The target is a cupin type-1 domain-containing protein from an unclassified Photorhabdus.

Target sequence: MRNDGYKRDEYRDGSHYYTYHHLVTTRTDPGLMALRLDLHSDESQPLKLNEGHGSKEVVYVTKGKVRVQWLDENNSLREDVMNEGDSIFILPNVSHSFSNYEKDIKSEIIAINYR

Starting minibinder sequence: RRERRIVIVRADSDDNDPEVKLVKIFNIMMRFYLNKKMSDEQFQKAVKKFVKLMDKIDEEDFEDFDEDEFEFLEEELEEIEEEEEEDDF

Co-folded model of the target and the binder:
């Protein structure tokens, strides 16, 4: 996977949540965002969901074991666990979060967002 | 469809629902790219084609799903998986 050297860290409530690495594809199509994320949170930290976004999102787990959490149509918290090689499609405006399922194993995902 | 917000597809799923099949195509694309069988440019083209098909799910038009657009990728990935099944002996 080619990485163009851009990376960003995201913090939630002072805790390091993700490191984003921009993939080359994001520079040639502004409506398409492809990122590699290193996950830094786990159950030892408070859960912080995003507010959702207008883009569709598809995610592939490249390494580790990932807890995915989201709000369903009734704003109830839902949860599942994804292993390496699993994928998830997330509809627009669904509040969600990815975190490490096991505190001793750092997970990596690739997320593609498109409007 | 309107109540569904998330589709999770396991790596070993044999579910053939059209919605699951589309996410499986993404899974195949990722394996292909991660195994360096696509250039960055080829991956970009594949992702753009895939996101257009994701729009068809959004429009609830699964029956117009063009399987030919994915069959090429499925065949290529099957070849990669066969190459990865090497005997150690």
């Amino acid at each position: 996977m080619r990485n163009d050297g851009y990376k960003r860290d995201e913090y939630r409530d002072g805790s390091h949540y993700y490191t984003y690495h921009h993939l080359v594809t994001t520079r040639t199509d502004p409506g398409l965002m492809a990122l590699r994320l290193d996950l830094h949170s786990d159950e030892s930290q408070p859960l912080k969901l995003n507010e959702g976004h207008g883009s569709k999102e598809v995610v592939y787990v490249t390494k580790g074991k990932v807890r995915v959490q989201w709000l369903d149509e009734n704003n109830s918290l839902r949860e599942d666990v994804m292993n390496e090689g699993d994928s998830i499609f997330i509809l627009p405006n669904v509040s969600h979060s990815f975190s490490n399922y096991e505190k001793d194993i750092k997970s990596e995902i690739i997320a593609i967002n498109y409007r | 469809r309107r109540e569904r917000r998330i589709v999770i597809v396991r790596a070993d799923s044999d579910d053939n629902d059209p919605e699951v099949k589309l996410v499986k195509i993404f899974n195949i694309m990722m394996r292909f790219y991660l195994n360096k069988k696509m250039s960055d440019e080829q991956f970009q083209k594949a992702v753009k084609k895939f996101v257009k098909l994701m729009d068809k799910i959004d429009e609830e038009d699964f029956e117009d799903f063009d399987e030919d657009e994915f069959e090429f990728l499925e065949e290529e990935l099957e070849e990669i998986e066969e190459e990865e099944e090497e005997d150690d002996f």

Every structure and binding effect described here is a computer prediction rather than a measurement.

Should I expect R10K with N27Q to boost the starting binder's affinity? Yes, a boost is predicted. In the loop after the binder's strand, lysine keeps arginine's salt bridges to target D80 and D86. In the first helix, glutamine retains asparagine's hydrogen bonds to target G85 and S87 and also nestles against S87. Its longer reach may help, but neither substitution is tested alone. Both carry forward into the template, the best design so far.

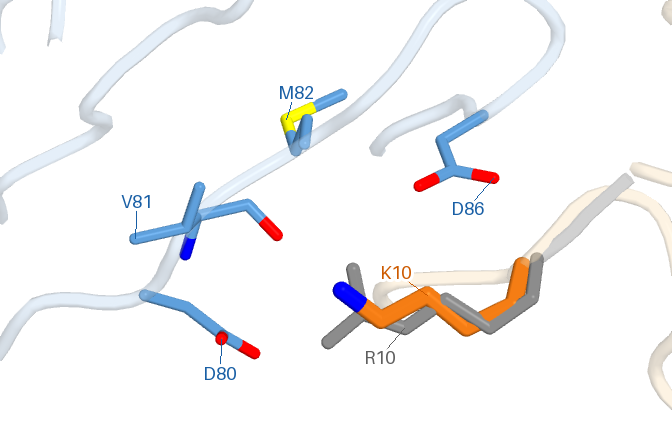
R10K beside target D80, V81 and D86, with the old side chain gray, the new one orange and target residues blue. Throughout, dashed lines are the polar contacts of just the one model drawn; only those that persist from model to model count as bonds in the text.

Could V23M strengthen the template's hold on the target? Yes, it likely boosts binding. Valine, in the first helix, only grazes target S87 and F89, whereas methionine lies against V58, S87, I88 and F89. The longer, flexible side chain probably fills a largely hydrophobic space that valine leaves open. M23 joins the template.

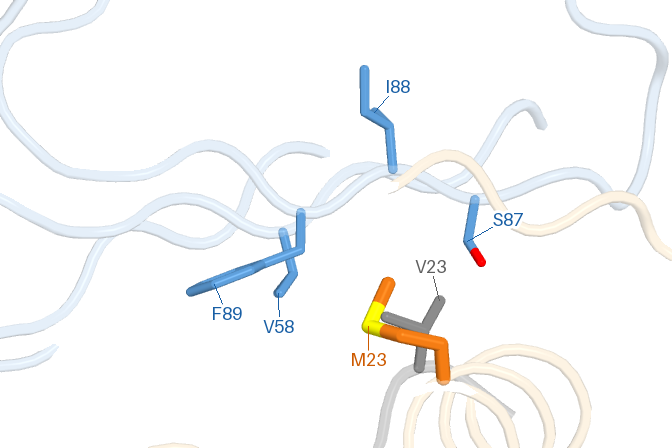
V23M with target V58, S87, I88 and F89.

Is K10R with Q44V harmful or helpful? Neither, the prediction suggests. Arginine restores a salt bridge to target D86 that lapsed in the previous round. In the second helix, valine trades glutamine's hydrogen bond to target T28 for contact with T25. The changes may be minor or may offset each other, and the template stands.

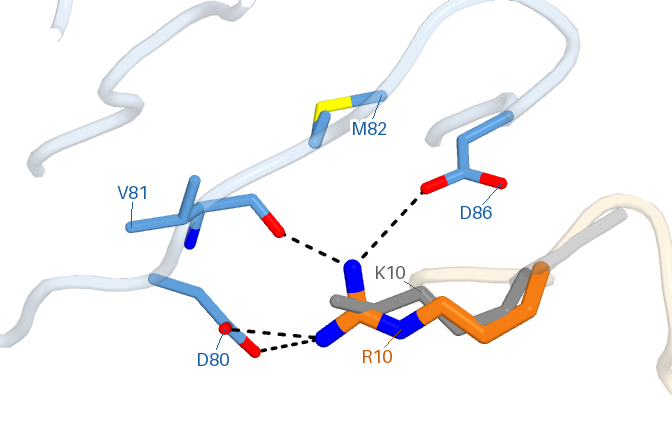
K10R near target D80, V81 and D86.

Could you tell me whether R5E improves affinity? No, predicted affinity is steady. In the loop before the strand, arginine hydrogen-bonds to the backbone of target L71, D72 and N93. Glutamate bonds to target W70 instead and brings a like charge near D72. The backbone pairing with target L91 survives and may matter more than the side chain. The template keeps R5.

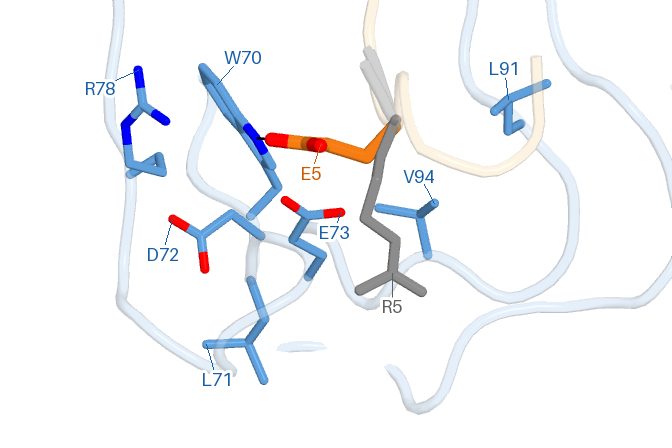
R5E among target W70, L71, D72, L91 and V94.

Is the K10Q, Q27K variant worth pursuing? No, it is predicted to bind far worse. Neutral glutamine at loop position 10 gives up the salt bridge to target D80. Lysine at helix position 27 still touches target Y60 but loses the hydrogen bonds to G85 and S87, and binder A11 lets go of G85 and D86. This polar network seems important, though the blame cannot be divided. Both substitutions are dropped.

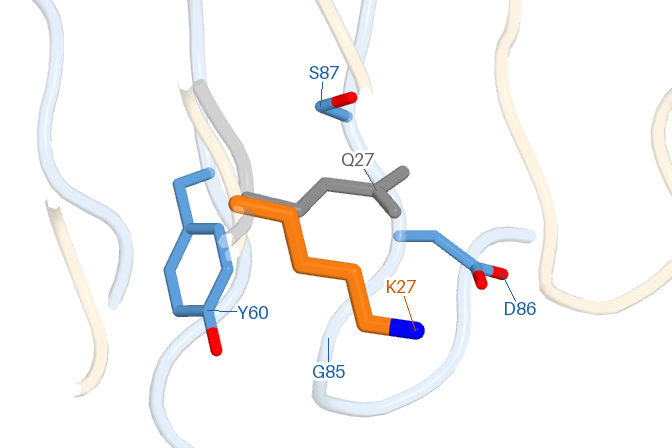
Q27K beside target Y60, G85 and S87.

If I ordered the I8V variant, would it bind better or worse than the template? Neither; it is modelled as about the same. The shorter strand residue loses target W70 but still meets D80 and I88, so a smaller hydrophobic group appears sufficient. The template keeps I8.

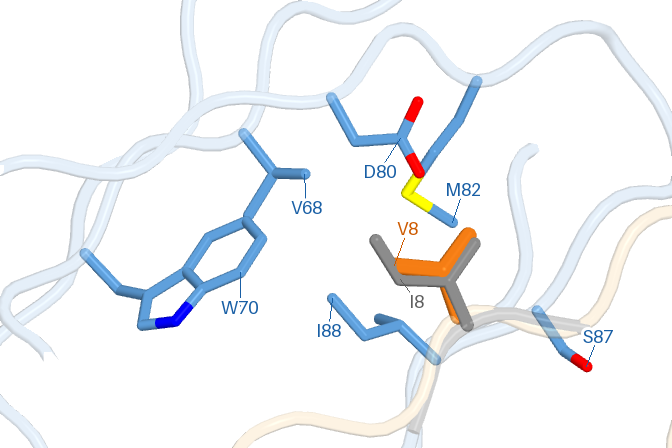
I8V with target W70, D80 and I88.

Should I expect F50R to boost binding? No, expect a decline. Phenylalanine in the second helix rests against target V58, while arginine finds no lasting partner, and binder V47 also loses target L32. A charged group probably suits this nonpolar surface poorly. F50 stays.

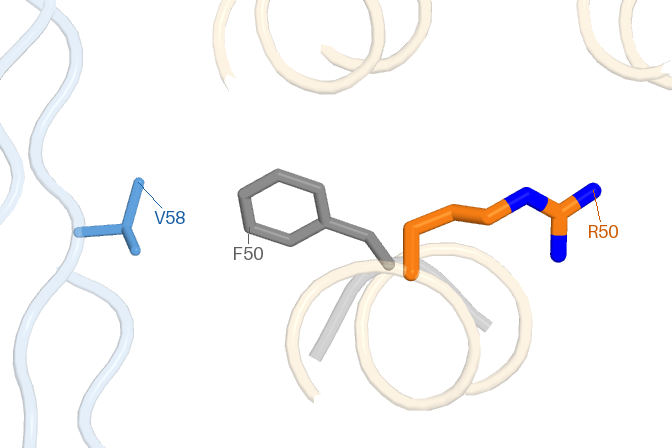
F50R opposite target V58.

Could K10R with K48Q tighten binding? No, binding likely stays level. Loop arginine again bridges both target D80 and D86, while in the second helix a salt bridge to target D29 becomes a hydrogen bond. Together with the earlier K10R round, this suggests that either positive residue serves at position 10. The template is unchanged.

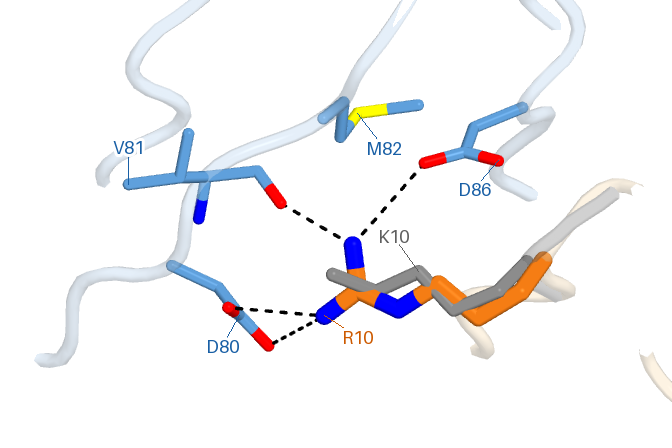
K10R alongside target D80, V81 and D86.

Is V47L harmful or helpful? Neither, by prediction. In the second helix, leucine touches target L32 and I112 just as valine does. The patch seems to accept either hydrophobic residue without rewarding extra bulk, and V47 remains.

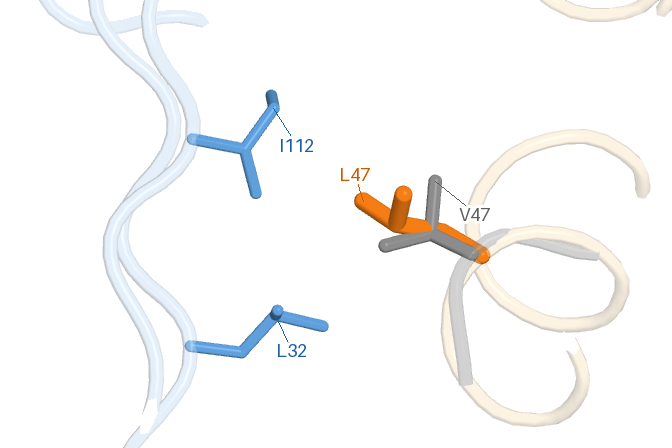
V47L with target L32 and I112.

Would you tell me whether V47N with F50Q improves affinity? No, predicted affinity drops sharply. Asparagine leaves target L32 and I112 to hydrogen-bond with Y114, and glutamine loses phenylalanine's contact with V58. Two polar amides on this face of the second helix probably cannot replace the buried nonpolar surface, though their separate costs are unknown. Neither is kept.

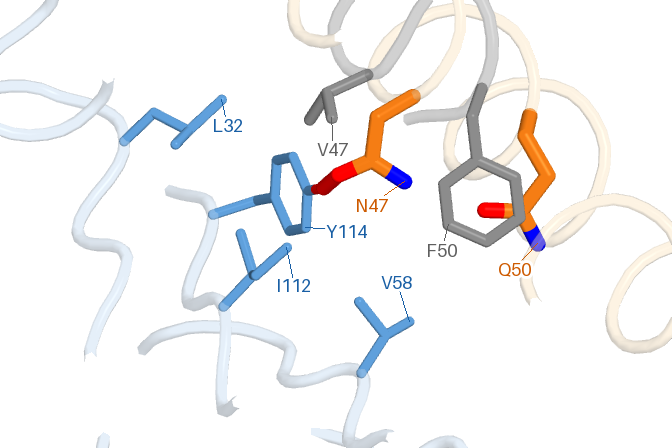
V47N and F50Q facing target L32, V58, I112 and Y114.

Is the K36F variant worth pursuing? Not for binding, which is predicted to be unchanged. In the loop between the helices, lysine only brushes target M1. Phenylalanine leans on target R2, as does binder Y33, while binder L34 loses M1. Contacts with this end of the target, which may be mobile, seem to add little. K36 stays.

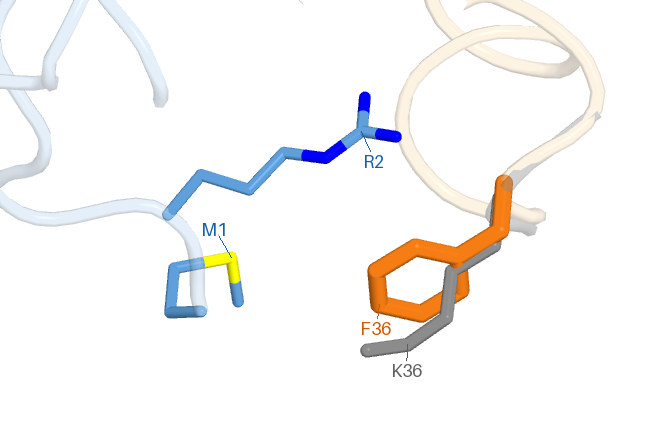
K36F near target M1 and R2.

Should the F26V, D40K variant bind better or worse than the template? Worse; predicted binding falls steeply. Phenylalanine in the first helix spans target V58, Y60, S87 and I112, but valine reaches only V58. In the second helix, the charge reversal removes a salt bridge to target R2. That bridge also vanishes in harmless variants, making the lost ring the likelier cause, although this round cannot isolate it. Both substitutions are discarded.

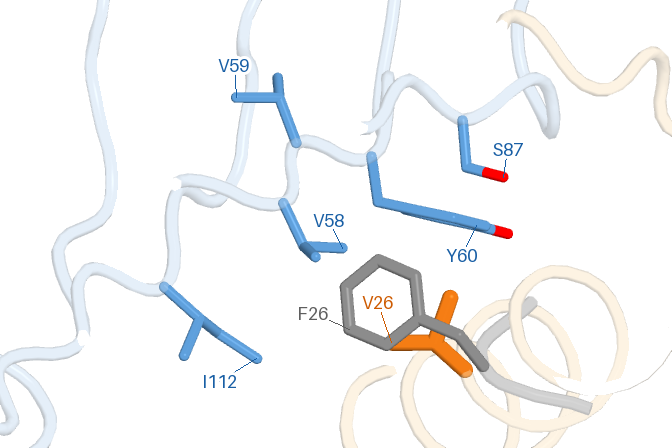
F26V against target V58, Y60, S87 and I112.

Should I expect A11S with Y33K to boost binding? No, a decline is predicted. Serine preserves alanine's loop contacts with target G85 and D86 and adds a hydrogen bond to D86. Lysine in the first helix largely loses tyrosine's contact with target M1, and binder K48's salt bridge to target D29 goes too. These contacts do not clearly explain the decline, and the template stands.

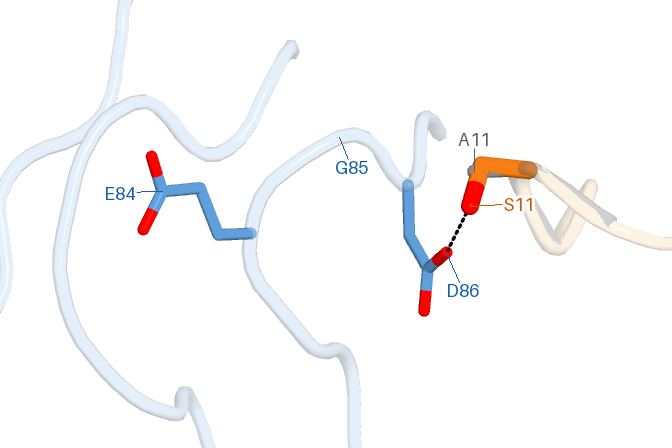
A11S beside target E84, G85 and D86.

Could E19I with D55H raise affinity? No, it likely stays level. Position 19, in the first helix, hardly reaches target F89 with either residue. In the second helix, histidine exchanges aspartate's salt bridge to target K56 for contact with Y114 and a hydrogen bond to the R115 backbone. Binder D58 takes over K56, which may compensate. Neither substitution carries forward.

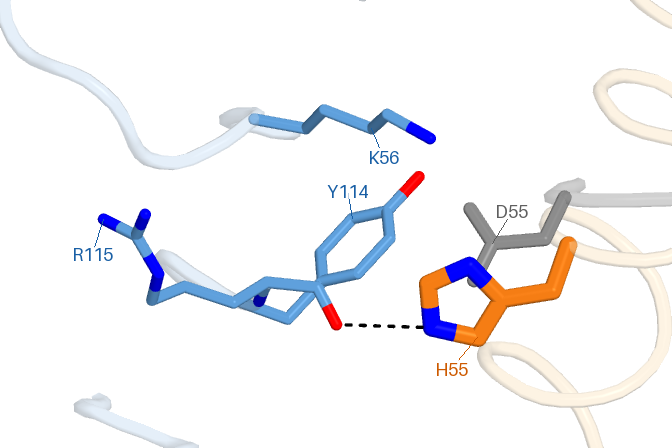
D55H with target K56, Y114 and R115.

Is F43T harmful or helpful? Neither, as modelled. Threonine in the second helix gives up phenylalanine's contact with target T25 and makes no stable replacement. This ring therefore looks dispensable, but with nothing gained the template keeps it.

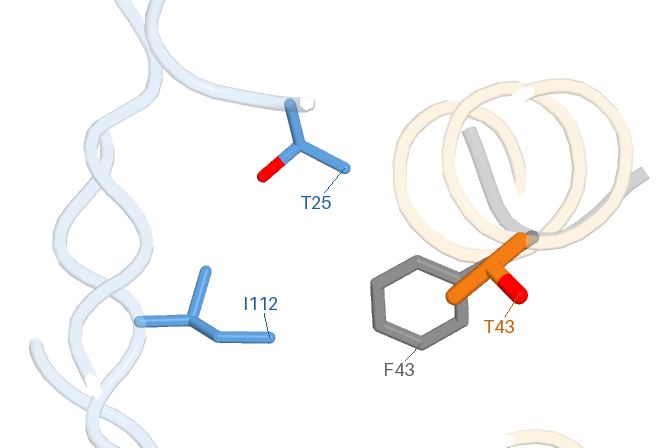
F43T near target T25 and I112.

Can you tell me whether I8R improves affinity? No, computed affinity drops. Arginine on the strand loses target W70 but forms salt bridges to D80 and D86 and a hydrogen bond to the V81 backbone. Meanwhile, binder K10 loses its bonds to D80 and V81. Arginine thus seems to displace an existing partner while putting charge where hydrophobic isoleucine or valine fits. I8 remains.

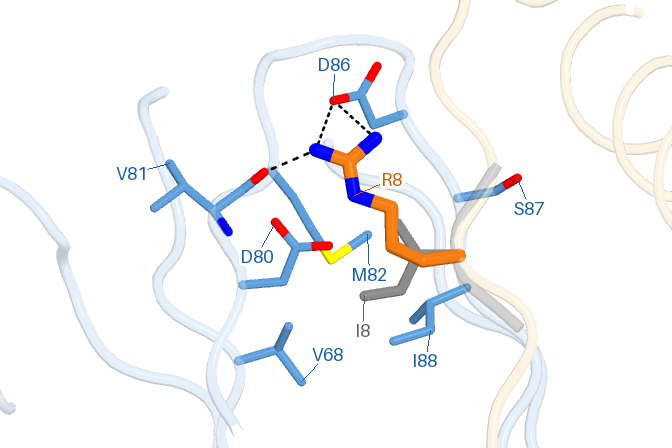
I8R among target D80, V81, M82, D86 and I88.

Is the Q27D, F43P variant worth pursuing? No, it is expected to bind much worse. Aspartate in the first helix hydrogen-bonds to target Y60 but loses G85 and S87, as lysine did. Proline loses target T25, a contact that F43T suggests is expendable, but it may also distort the second helix. Either substitution could be responsible, and both are dropped.

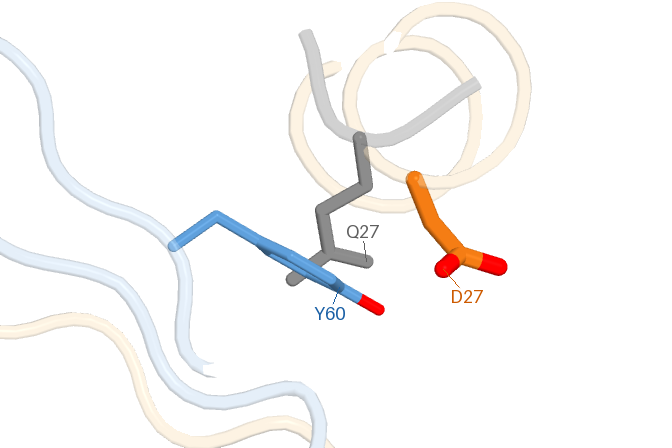
Q27D beside target Y60, with the old binder overlaid on the new pose.

Would the R5D, V51A variant bind better or worse than the template? Neither; predicted binding is about the same. Loop aspartate sheds arginine's hydrogen bonds to target L71, D72 and N93, yet keeps the L91 backbone pairing and contact with V94. As with R5E, the side chain seems secondary. Alanine in the second helix still touches target Y114, as valine does. The template stands.

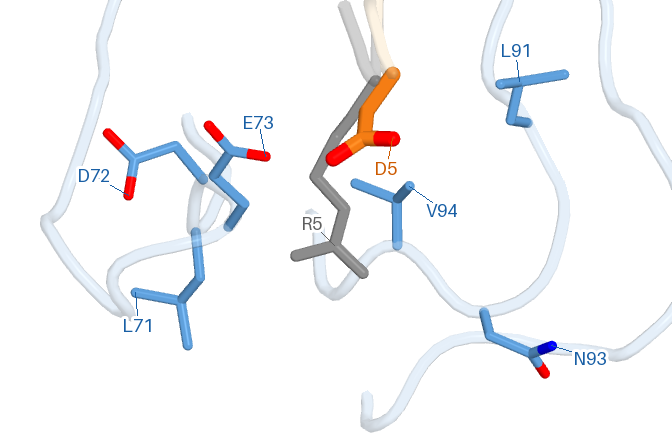
R5D near target L71, D72, L91, N93 and V94.

The best design overall is the second round's template, carrying R10K, V23M and N27Q. It is predicted to bind far better than the starting binder, with a confidently modelled interface.

Final sequence: RRERRIVIVKADSDDNDPEVKLMKIFQIMMRFYLNKKMSDEQFQKAVKKFVKLMDKIDEEDFEDFDEDEFEFLEEELEEIEEEEEEDDF

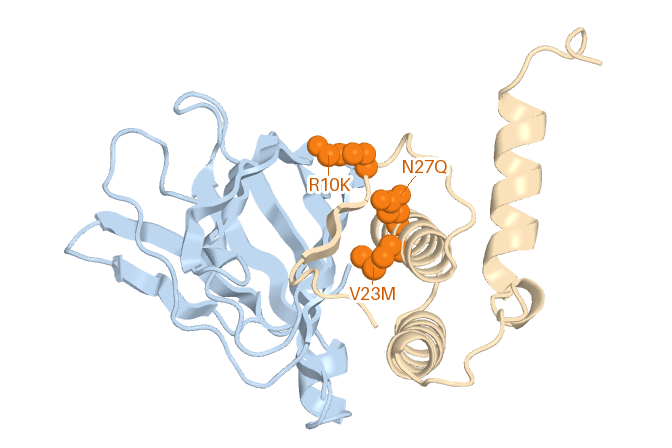
The final complex, with the target pale blue, the binder pale orange and the side chains that differ from the start as orange spheres.

The predictions favor a binder whose strand and preceding loop pair with the target backbone at S87, F89 and L91, with a hydrophobic residue at binder position 8 against target I88. The helices should cover the nonpolar surface around target L32, V58, Y60, F89 and I112. There, a long methionine at binder position 23 gives the one gain traced to a single substitution, and the favored designs keep phenylalanine at 26 and 50 and valine or leucine at 47. They also have lysine or arginine at 10 facing target D80, and glutamine at 27 bonding to target G85 and S87.

Binder positions 5, 19, 36, 44, 48, 51 and 55 tolerate the changes tried, and 43 accepts threonine. The predictions argue against arginine at 8 or 50 and, less certainly because they come in pairs, against polar residues at 47, a small residue at 26, a charge at 27, a neutral residue at 10, proline at 43 and the A11S, Y33K combination.